The target is a sulfurtransferase from Gammaproteobacteria, and the sequence shown may be only one domain of it.

Target sequence: MSNFPYSPKGWTPSRAREVAESQQLTLVADHWNIVEVLQGYFKTHDKTEVNRRELTDALEEKFHSKGGMKYLYQLLPKGPISQGCALAGINNPSGNVDLSFGSVV

Starting binder, a 74-residue minibinder: QKRLISRKEFEEAIDIYKEKFMAAYVAGDYKEAERLKKEFFKKLAEYGGGEEFKKYREEFIEDIKKFMKKFKKN

Predicted structure:
């Protein structure tokens, strides 16, 4: 519970609480479990290359018994990957993709 | 000015639009959810056409439909 072995450099639970406050989130135990799942992704993956589909699959599997994606959106209403990555201190995949499909917006 | 994007980048853009749509839907902002869907389909059509475009469009529609059905049941 106090152990985040795969946290990125400079990340702390206090930093995550600051992010949660800025997003008007009230953190519960499962928010910390989400952080652990997302940070744990980098046990076996390159920290500079984030696969959004794989992160989503990991969260869905962890929380399947509690309702999967429905439950995840209840915890993180603005998006489990977007908000979850912000809490976990890892690159948000939506920040790395040009949503204009190759056009300058 | 357009640039080439990889299939991985394209599929990630699809997943990003799905998340934004679902978040707007959960917030009850159905006007924004519809705007995001229309924006995605417009951009998808601008980038490519034919069978590949149709496949990704239908996949997006099916995924958001399944999500909305589960959300409304409870």
């Amino acid at each position: 519970m106090s152990n985040f072995p795969y946290s990125p450099k400079g990340w702390t639970p206090s930093r995550a609480r600051e992010v949660a406050e800025s997003q008007q989130l009230t953190l519960v135990a499962d928010h910390w479990n989400i952080v652990e799942v997302l940070q744990g992704y980098f046990k076996t993956h390159d920290k500079t290359e984030v696969n959004r589909r794989e992160l989503t699959d990991a969260l869905e599997e962890k929380f399947h018994s509690k309702g999967g994606m429905k439950y995840l959106y209840q915890l993180l209403p603005k998006g489990p990957i977007s908000q979850g990555c912000a809490l976990a201190g890892i690159n948000n995949p939506s920040g790395n993709v040009d949503l204009s499909f190759g056009s300058v917006v | 000015q357009k640039r080439l994007i990889s299939r991985k980048e394209f599929e990630e853009a699809i997943d990003i639009y799905k998340e934004k749509f679902m978040a707007a839907y959960v917030a009850g902002d159905y006007k924004e959810a519809e705007r995001l869907k229309k924006e995605f389909f417009k951009k998808l059509a601008e980038y490519g056409g034919g069978e590949e475009f149709k496949k990704y469009r239908e996949e997006f529609i099916e995924d958001i439909k399944k999500f909305m059905k589960k959300f409304k049941k409870n």

Every structure and every binding outcome described here was computed by a model; none of it was measured in a laboratory.

The first candidate carried A to Y at position 23 of the binder. A23 sits in helix 1, where its small side chain rested against the target's K78. The edit was expected to hurt binding badly, so the working design stayed as it was. With Y23 the model no longer settled on a confident placement of the binder, so there were no new contacts to read. A likely reason is size: a tyrosine is far bulkier than an alanine, and there may be no room for it here.

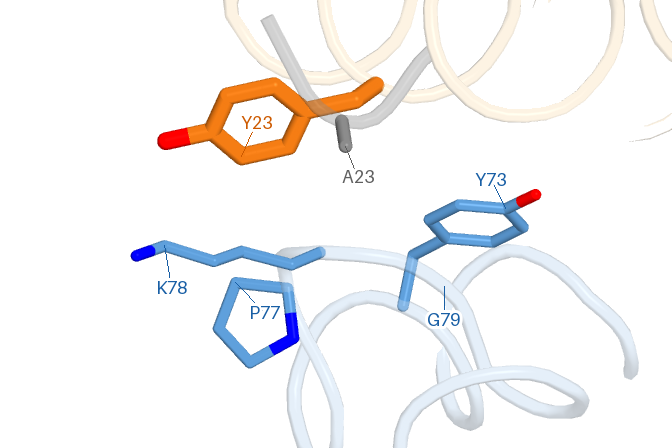
Close-up of A23Y, with the old side chain in gray, the new one in orange and the target's Y73, P77, K78 and G79 in blue. Each close-up shows one of several predicted models, with close polar atoms joined by dashes; the text goes by what most predictions agree on, which may be fewer bonds.

The next candidate had K to Y at position 43. K43 is in helix 2, and it lay along the target's L99 and F101. The edit was expected to make little difference, and it was not carried forward. Y43 only grazed the target's G102, and the binder's I5, F10 and A13 all lost their contact with F101. The contacts don't explain why so much loss cost so little in the prediction.

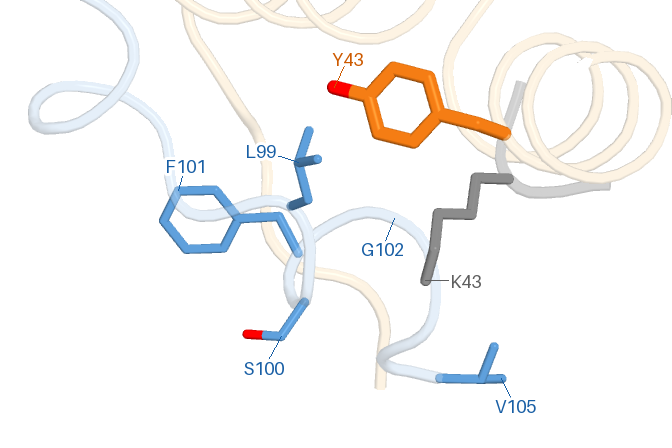
Close-up of K43Y, with the target's L99, S100, F101, G102 and V105.

Two edits came together in the following candidate: K to P at position 2 and I to L at position 5. Both residues are in the loop before helix 1. K2 brushed the target's G102 and S103, while I5 sat against F101. The pair was predicted to leave binding about where it was, and the working design was kept. P2 still brushed G102 and L5 still met F101, though E19 of the binder lost its packing against the target's P80 and I81. Leucine and isoleucine are both greasy and the same size, which fits the small effect at position 5.

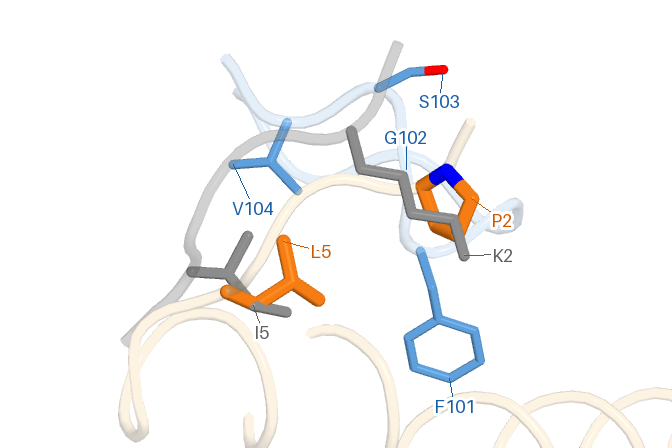
Close-up of K2P and I5L, with the target's F101, G102, S103 and V104.

Position 43 came up again, this time as K to V, tried on the same K43 that lay along the target's L99 and F101. No real change in binding was expected, and the lysine stayed. V43 touched the same two target residues. Around it, the binder's K8 gained a hydrogen bond to the backbone of T48, A13 reached L99 and D15 packed against R53, while F10 and Y47 let go of F101. These gains and losses may roughly have cancelled out.

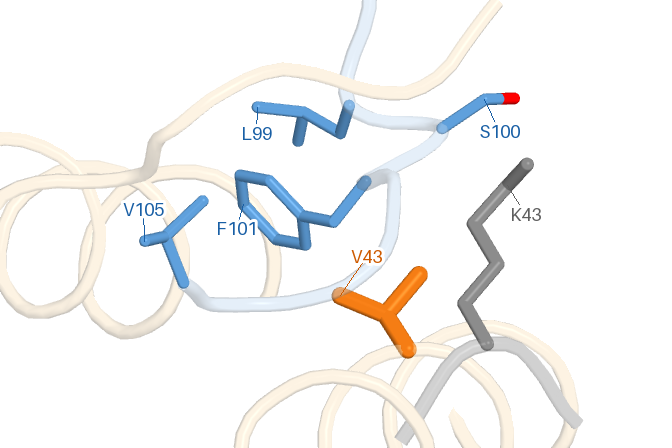
Close-up of K43V, with the target's L99, S100, F101 and V105.

I to N at position 5 was a sharper change of character, swapping a greasy side chain for a polar one where I5 met the target's F101. Even so, the model ranked the candidate level with the working design, which went on unchanged. N5 held no lasting contact with the target, and the binder's Y47 also lost F101. The contact made by I5 probably contributed little to the predicted binding.

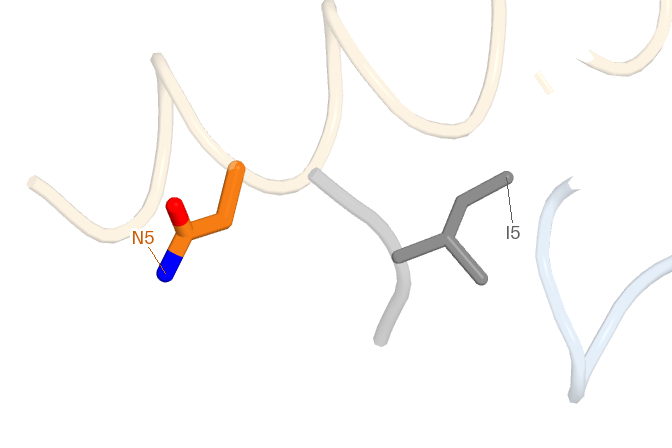
Close-up of I5N, with the old binder laid onto the new pose and no target residue close enough to be drawn.

I to L at position 5 was then tried alone, again replacing the isoleucine that rested on the target's F101. Binding was predicted to be much the same, and I5 was retained. L5 kept the contact with F101, as expected from one greasy side chain standing in for another of equal size.

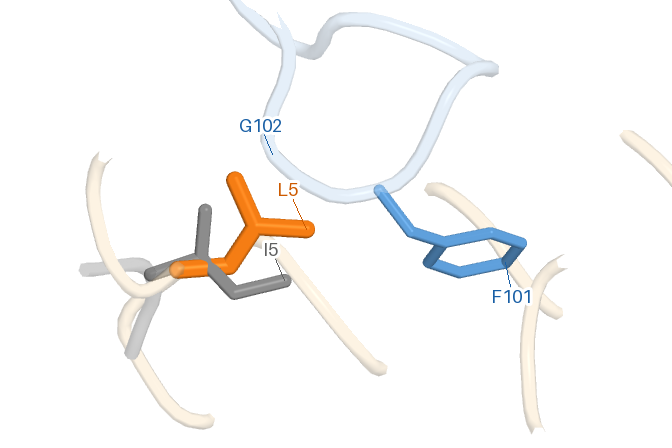
Close-up of I5L, with the target's F101 and G102.

The next candidate paired E to L at position 11 with A to L at position 13, both in helix 1. E11 had only a marginal contact with the target's R53, and A13 sat against F101. Together the edits were expected to help, and both were carried into the working design. L11 made no lasting contact, while L13 stayed on F101. Elsewhere, D15 packed against R53 and the backbone of the binder's K70 formed a hydrogen bond to the target's own K70; Y17 lost L99 and Y47 lost F101. The larger greasy side chain at 13 may suit F101 better, but this candidate cannot say which edit mattered.

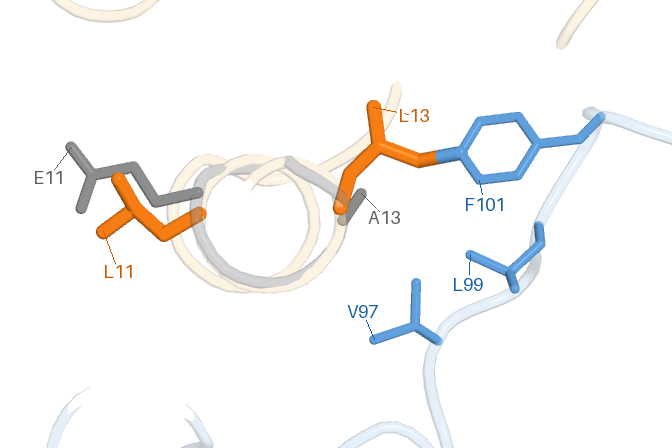
Close-up of E11L and A13L, with the target's V97, L99 and F101.

E to Q at position 12 removed a negative charge from helix 1. E12 packed against the target's N51 and R52 and made a hydrogen bond to the backbone of R52. The prediction hardly moved, and E12 was kept. Q12 made only glancing contact with V50, R52, P93, S94 and V97, though the binder's Y47 regained F101. Losing the charge beside an arginine might have been expected to cost something, and the contacts don't show why it didn't.

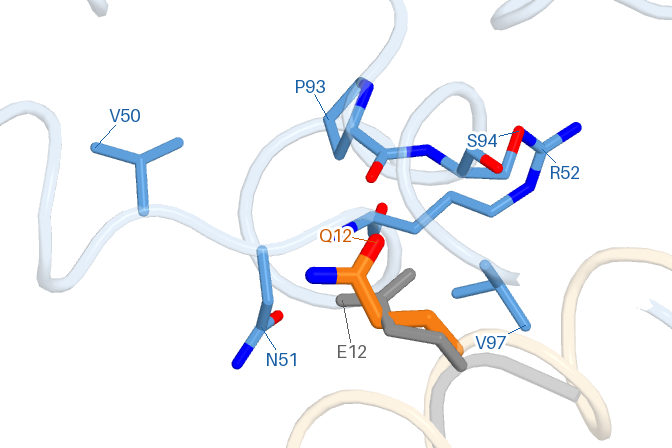
Close-up of E12Q, with the target's V50, N51, R52, P93, S94 and V97.

Position 16, also in helix 1, was changed from I to N. I16 packed against the target's R52, S94 and L99. This edit was expected to hurt, and it was left out of the working design. N16 held on to R52 and added a hydrogen bond to it, but S94 and L99 were lost, and the binder's L13 came away from F101. A polar side chain is probably a poor substitute for a greasy one at this spot, even with a hydrogen bond in return.

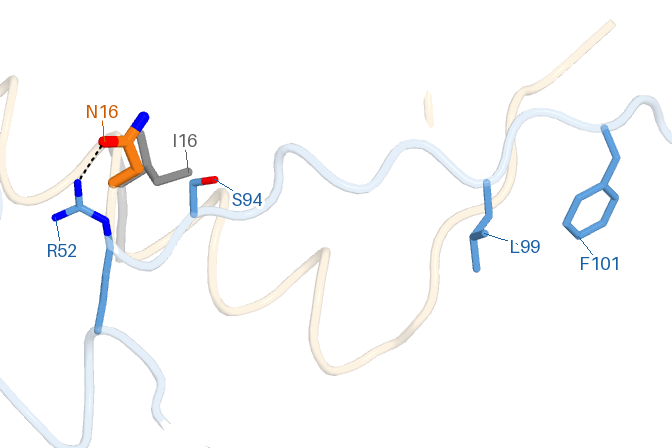
Close-up of I16N, with the target's R52, S94, L99 and F101.

F to W at position 71 exchanged one aromatic side chain for a larger one. F71 is in helix 3, near the binder's end, and it rested on the target's K70. The candidate was predicted to bind better and became the working design. W71 covered K70, Y73 and Q74, although D15 lost its packing on R53 and K43 its packing on F101. The likely gain is the broader aromatic surface laid over the target.

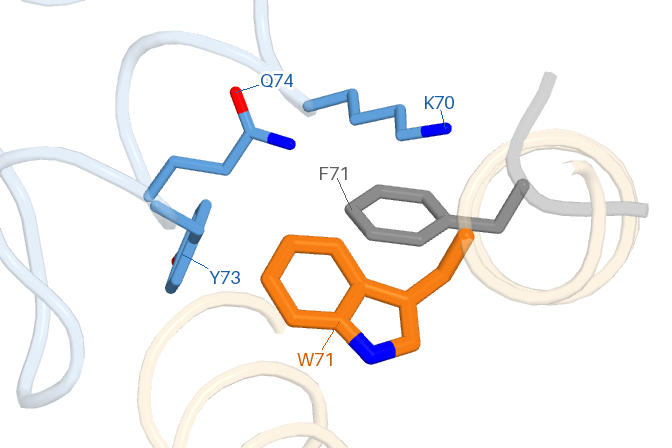
Close-up of F71W, with the target's K70, Y73 and Q74.

D to E at position 15 kept the negative charge and lengthened the side chain. D15, in helix 1, packed against the target's R52 and formed a salt bridge with R53. Modelled binding improved again, so E15 joined the working design. E15 kept the salt bridge and packed against both arginines, and the binder's K8 gained a hydrogen bond to the backbone of T48. The extra length probably lets the same charge sit more fully against this basic pair.

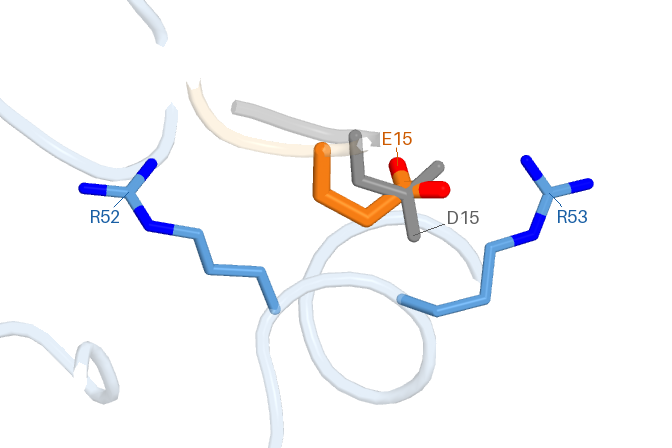
Close-up of D15E, with the target's R52 and R53.

I to M at position 5 returned to the loop residue resting on the target's F101. It was expected neither to help nor to hurt, and the isoleucine remained. M5 still packed on F101, and the binder's E12 picked up S94. Methionine is also greasy, so the contact was much the same in kind.

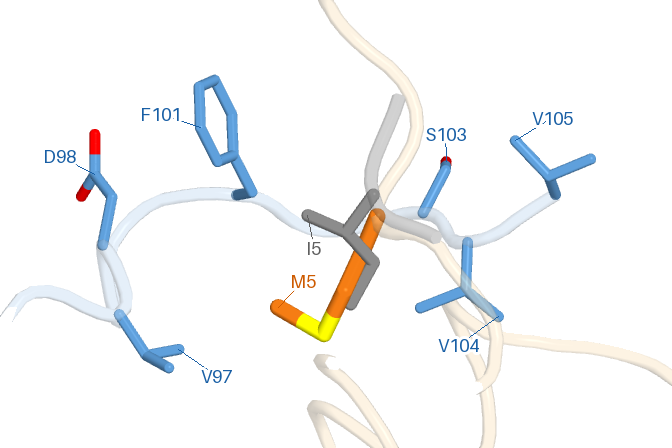
Close-up of I5M, with the target's V97, D98, F101, S103, V104 and V105.

W to D at position 71 put a small acidic side chain where W71 covered the target's K70, Y73 and Q74. Weaker binding was predicted, and the tryptophan stayed. D71 merely brushed K70. Elsewhere the binder's E12 gained S94, K43 gained F101 and F67 gained K70, but the hydrogen bond from the backbone of the binder's K70 to the target's K70 was gone. A negative charge near a lysine evidently did not make up for the lost aromatic surface.

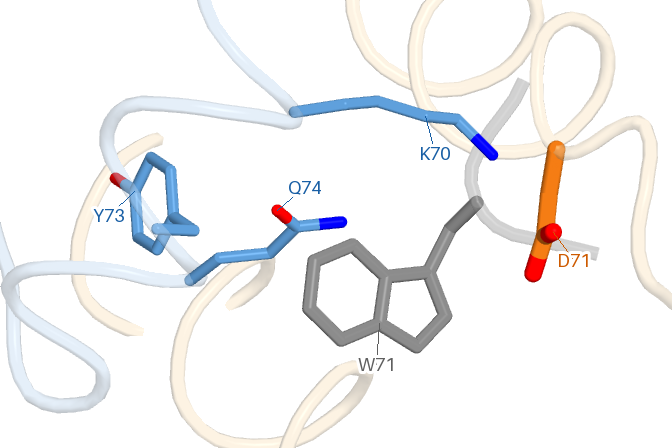
Close-up of W71D, with the target's K70, Y73 and Q74.

Another pair followed in helix 1: L to D at position 11 and E to D at position 12. L11 had no lasting contact with the target, while E12 packed against N51 and R52 and bonded to the backbone of R52. The two edits together were predicted to be close to neutral, and neither was adopted. D11 touched nothing steadily. D12 kept the old contacts of E12 and added packing and a hydrogen bond to S94, while K8 moved its hydrogen bond from the backbone of T48 to that of V50 and packed on N51. Aspartate carries the same charge as glutamate, which probably explains why position 12 kept its partners.

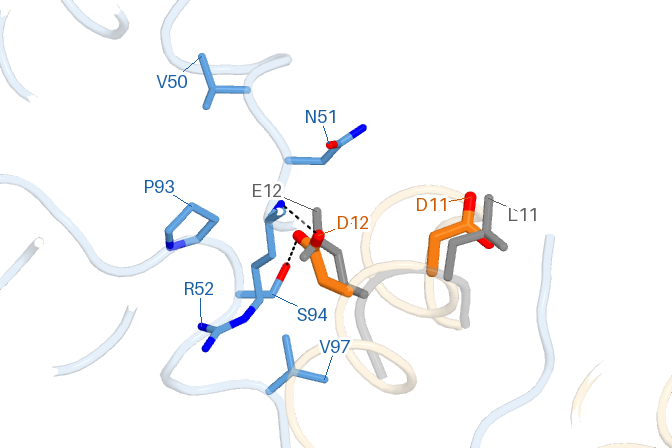
Close-up of L11D and E12D, with the target's V50, N51, R52, P93, S94 and V97.

G to T at position 49 fell in a loop where G49 had no lasting contact with the target. Predicted binding stayed level, and the glycine was kept. T49 made no lasting contact either, so the edit probably had little to act on.

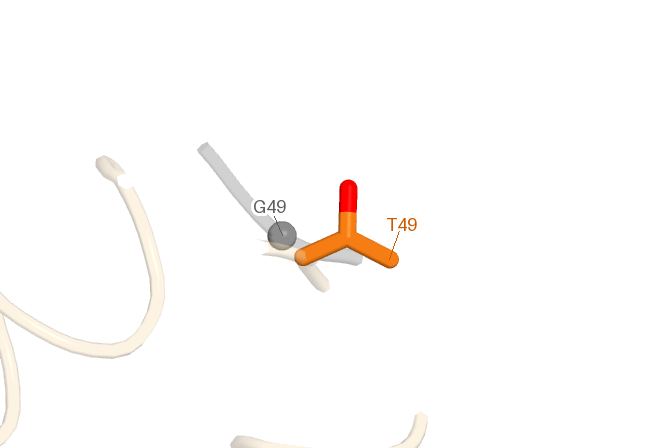
Close-up of G49T, with no target residue close enough to be drawn.

A to L at position 23 tested a greasy side chain where A23 rested on the target's K78. A large loss of binding was predicted, and the alanine stayed. As with tyrosine there, the model gave no placement it could trust. Leucine has no ring and no hydroxyl, so sheer bulk is the likelier problem.

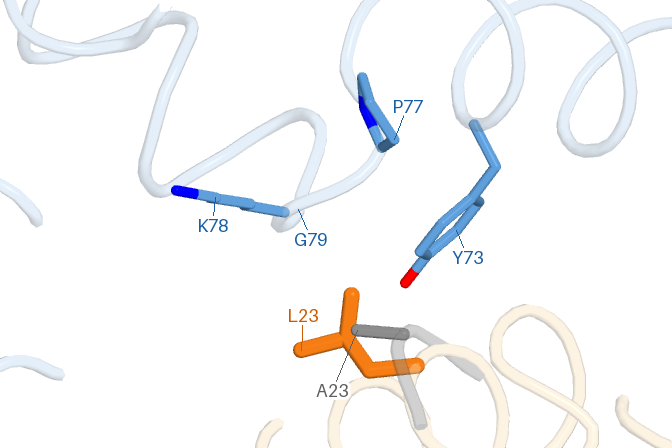
Close-up of A23L, with the target's Y73, P77, K78 and G79.

I to M at position 5 was next combined with L to D at position 11. I5 was on the target's F101, and L11 touched nothing steadily. The pair was expected to change little, and the working design was left alone. M5 kept F101 and D11 just reached R53. The binder's E59 gained a salt bridge with R53, while K8 lost its hydrogen bond to the backbone of T48. That exchange may be why the balance held.

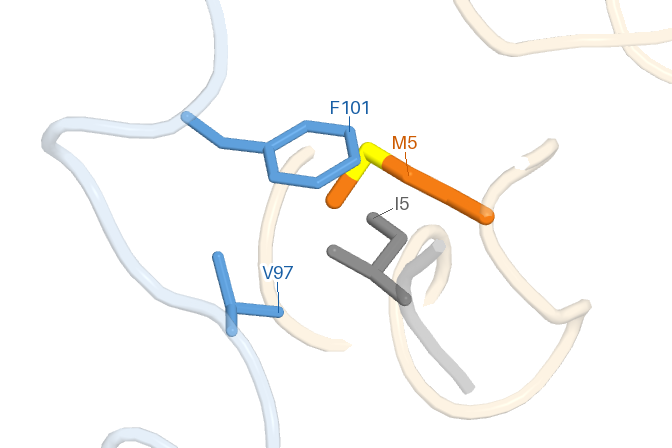
Close-up of I5M from this paired candidate, with the target's V97 and F101.

F to N at position 67 changed an aromatic residue of helix 3 to a polar one. F67 packed against the target's M69 and Y73. The edit was expected to hurt, and F67 was retained. N67 kept M69 but lost Y73, and the backbone hydrogen bond from the binder's K70 to the target's K70 disappeared. E12 gained S94 and E59 gained a salt bridge with R53, which was not enough to compensate. A small polar side chain is probably a weak partner for these two residues.

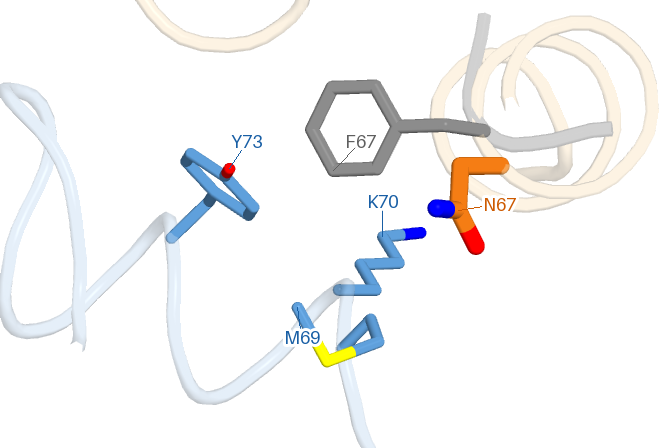
Close-up of F67N, with the target's M69, K70 and Y73.

R to E at position 7 came together with E to D at position 12. R7, in helix 1, had no lasting contact with the target, and E12 held N51 and R52 as before. Predicted binding was about equal, so both original residues stayed. The binder shifted somewhat in its placement. E7 still touched nothing steadily, and D12 kept its contacts and added S94. K8 traded the backbone of T48 for that of V50 and packed on E49 and N51, while K43 lost its hydrogen bond to the backbone of L99. Reversing the charge at 7 probably mattered little because nothing on the target was in reach.

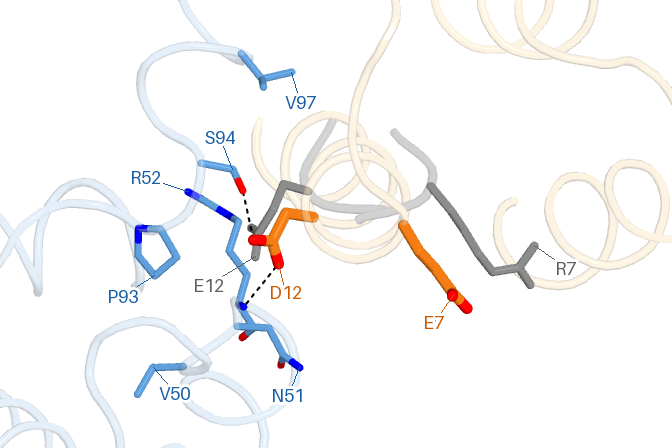
Close-up of R7E and E12D, with the target's V50, N51, R52, P93, S94 and V97.

The best design overall was the one reached with D15E, which carries E11L, A13L, D15E and F71W and is predicted to bind far better than the starting binder: QKRLISRKEFLELIEIYKEKFMAAYVAGDYKEAERLKKEFFKKLAEYGGGEEFKKYREEFIEDIKKFMKKWKKN

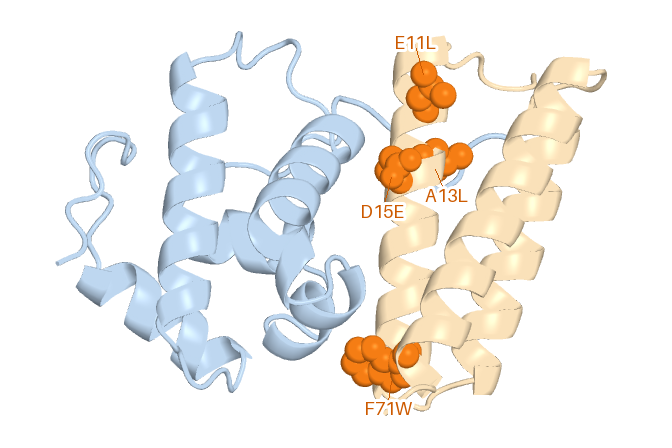
The whole final complex, with the target in pale blue, the binder in pale orange and the side chains that differ from the start as orange spheres.

Taken together, the predictions favor a binder that meets this target in three ways. Against the basic pair R52 and R53, they favor a negative charge at position 15, with glutamate preferred to the shorter aspartate. E19 also forms a salt bridge with R52 and hydrogen bonds around I81 and S82, but it was never varied, so keeping it is only a sensible default. Next to that pair, position 16 appears to want a greasy side chain, since asparagine was predicted to be worse.

Against K70 and Y73, the predictions favor broad aromatic side chains from helix 3. At position 71, tryptophan ranked above phenylalanine, and aspartate fell below tryptophan. At 67, phenylalanine ranked above asparagine, the only alternative tried. Near K78, position 23 should stay small, because both tyrosine and leucine cost the model its confident placement.

Around F101, leucine at 13 looks useful, but it arrived together with leucine at 11 and was never tested alone. Aspartate at 11 later made little difference in two paired candidates, which hints that 11 matters less without proving it.

Other positions look forgiving. Position 5 accepted leucine, methionine and even asparagine, 43 accepted tyrosine and valine, and 12 accepted glutamine, as well as aspartate in paired candidates. Threonine at 49 was neutral, as was glutamate at 7 when paired with E12D. The things to avoid, then, are bulk at 23, polar replacements at 16 and 67, and giving up the large aromatic at 71. A contact gained or lost is not a verdict by itself, since several candidates lost contacts with F101 and were still predicted to bind about as well.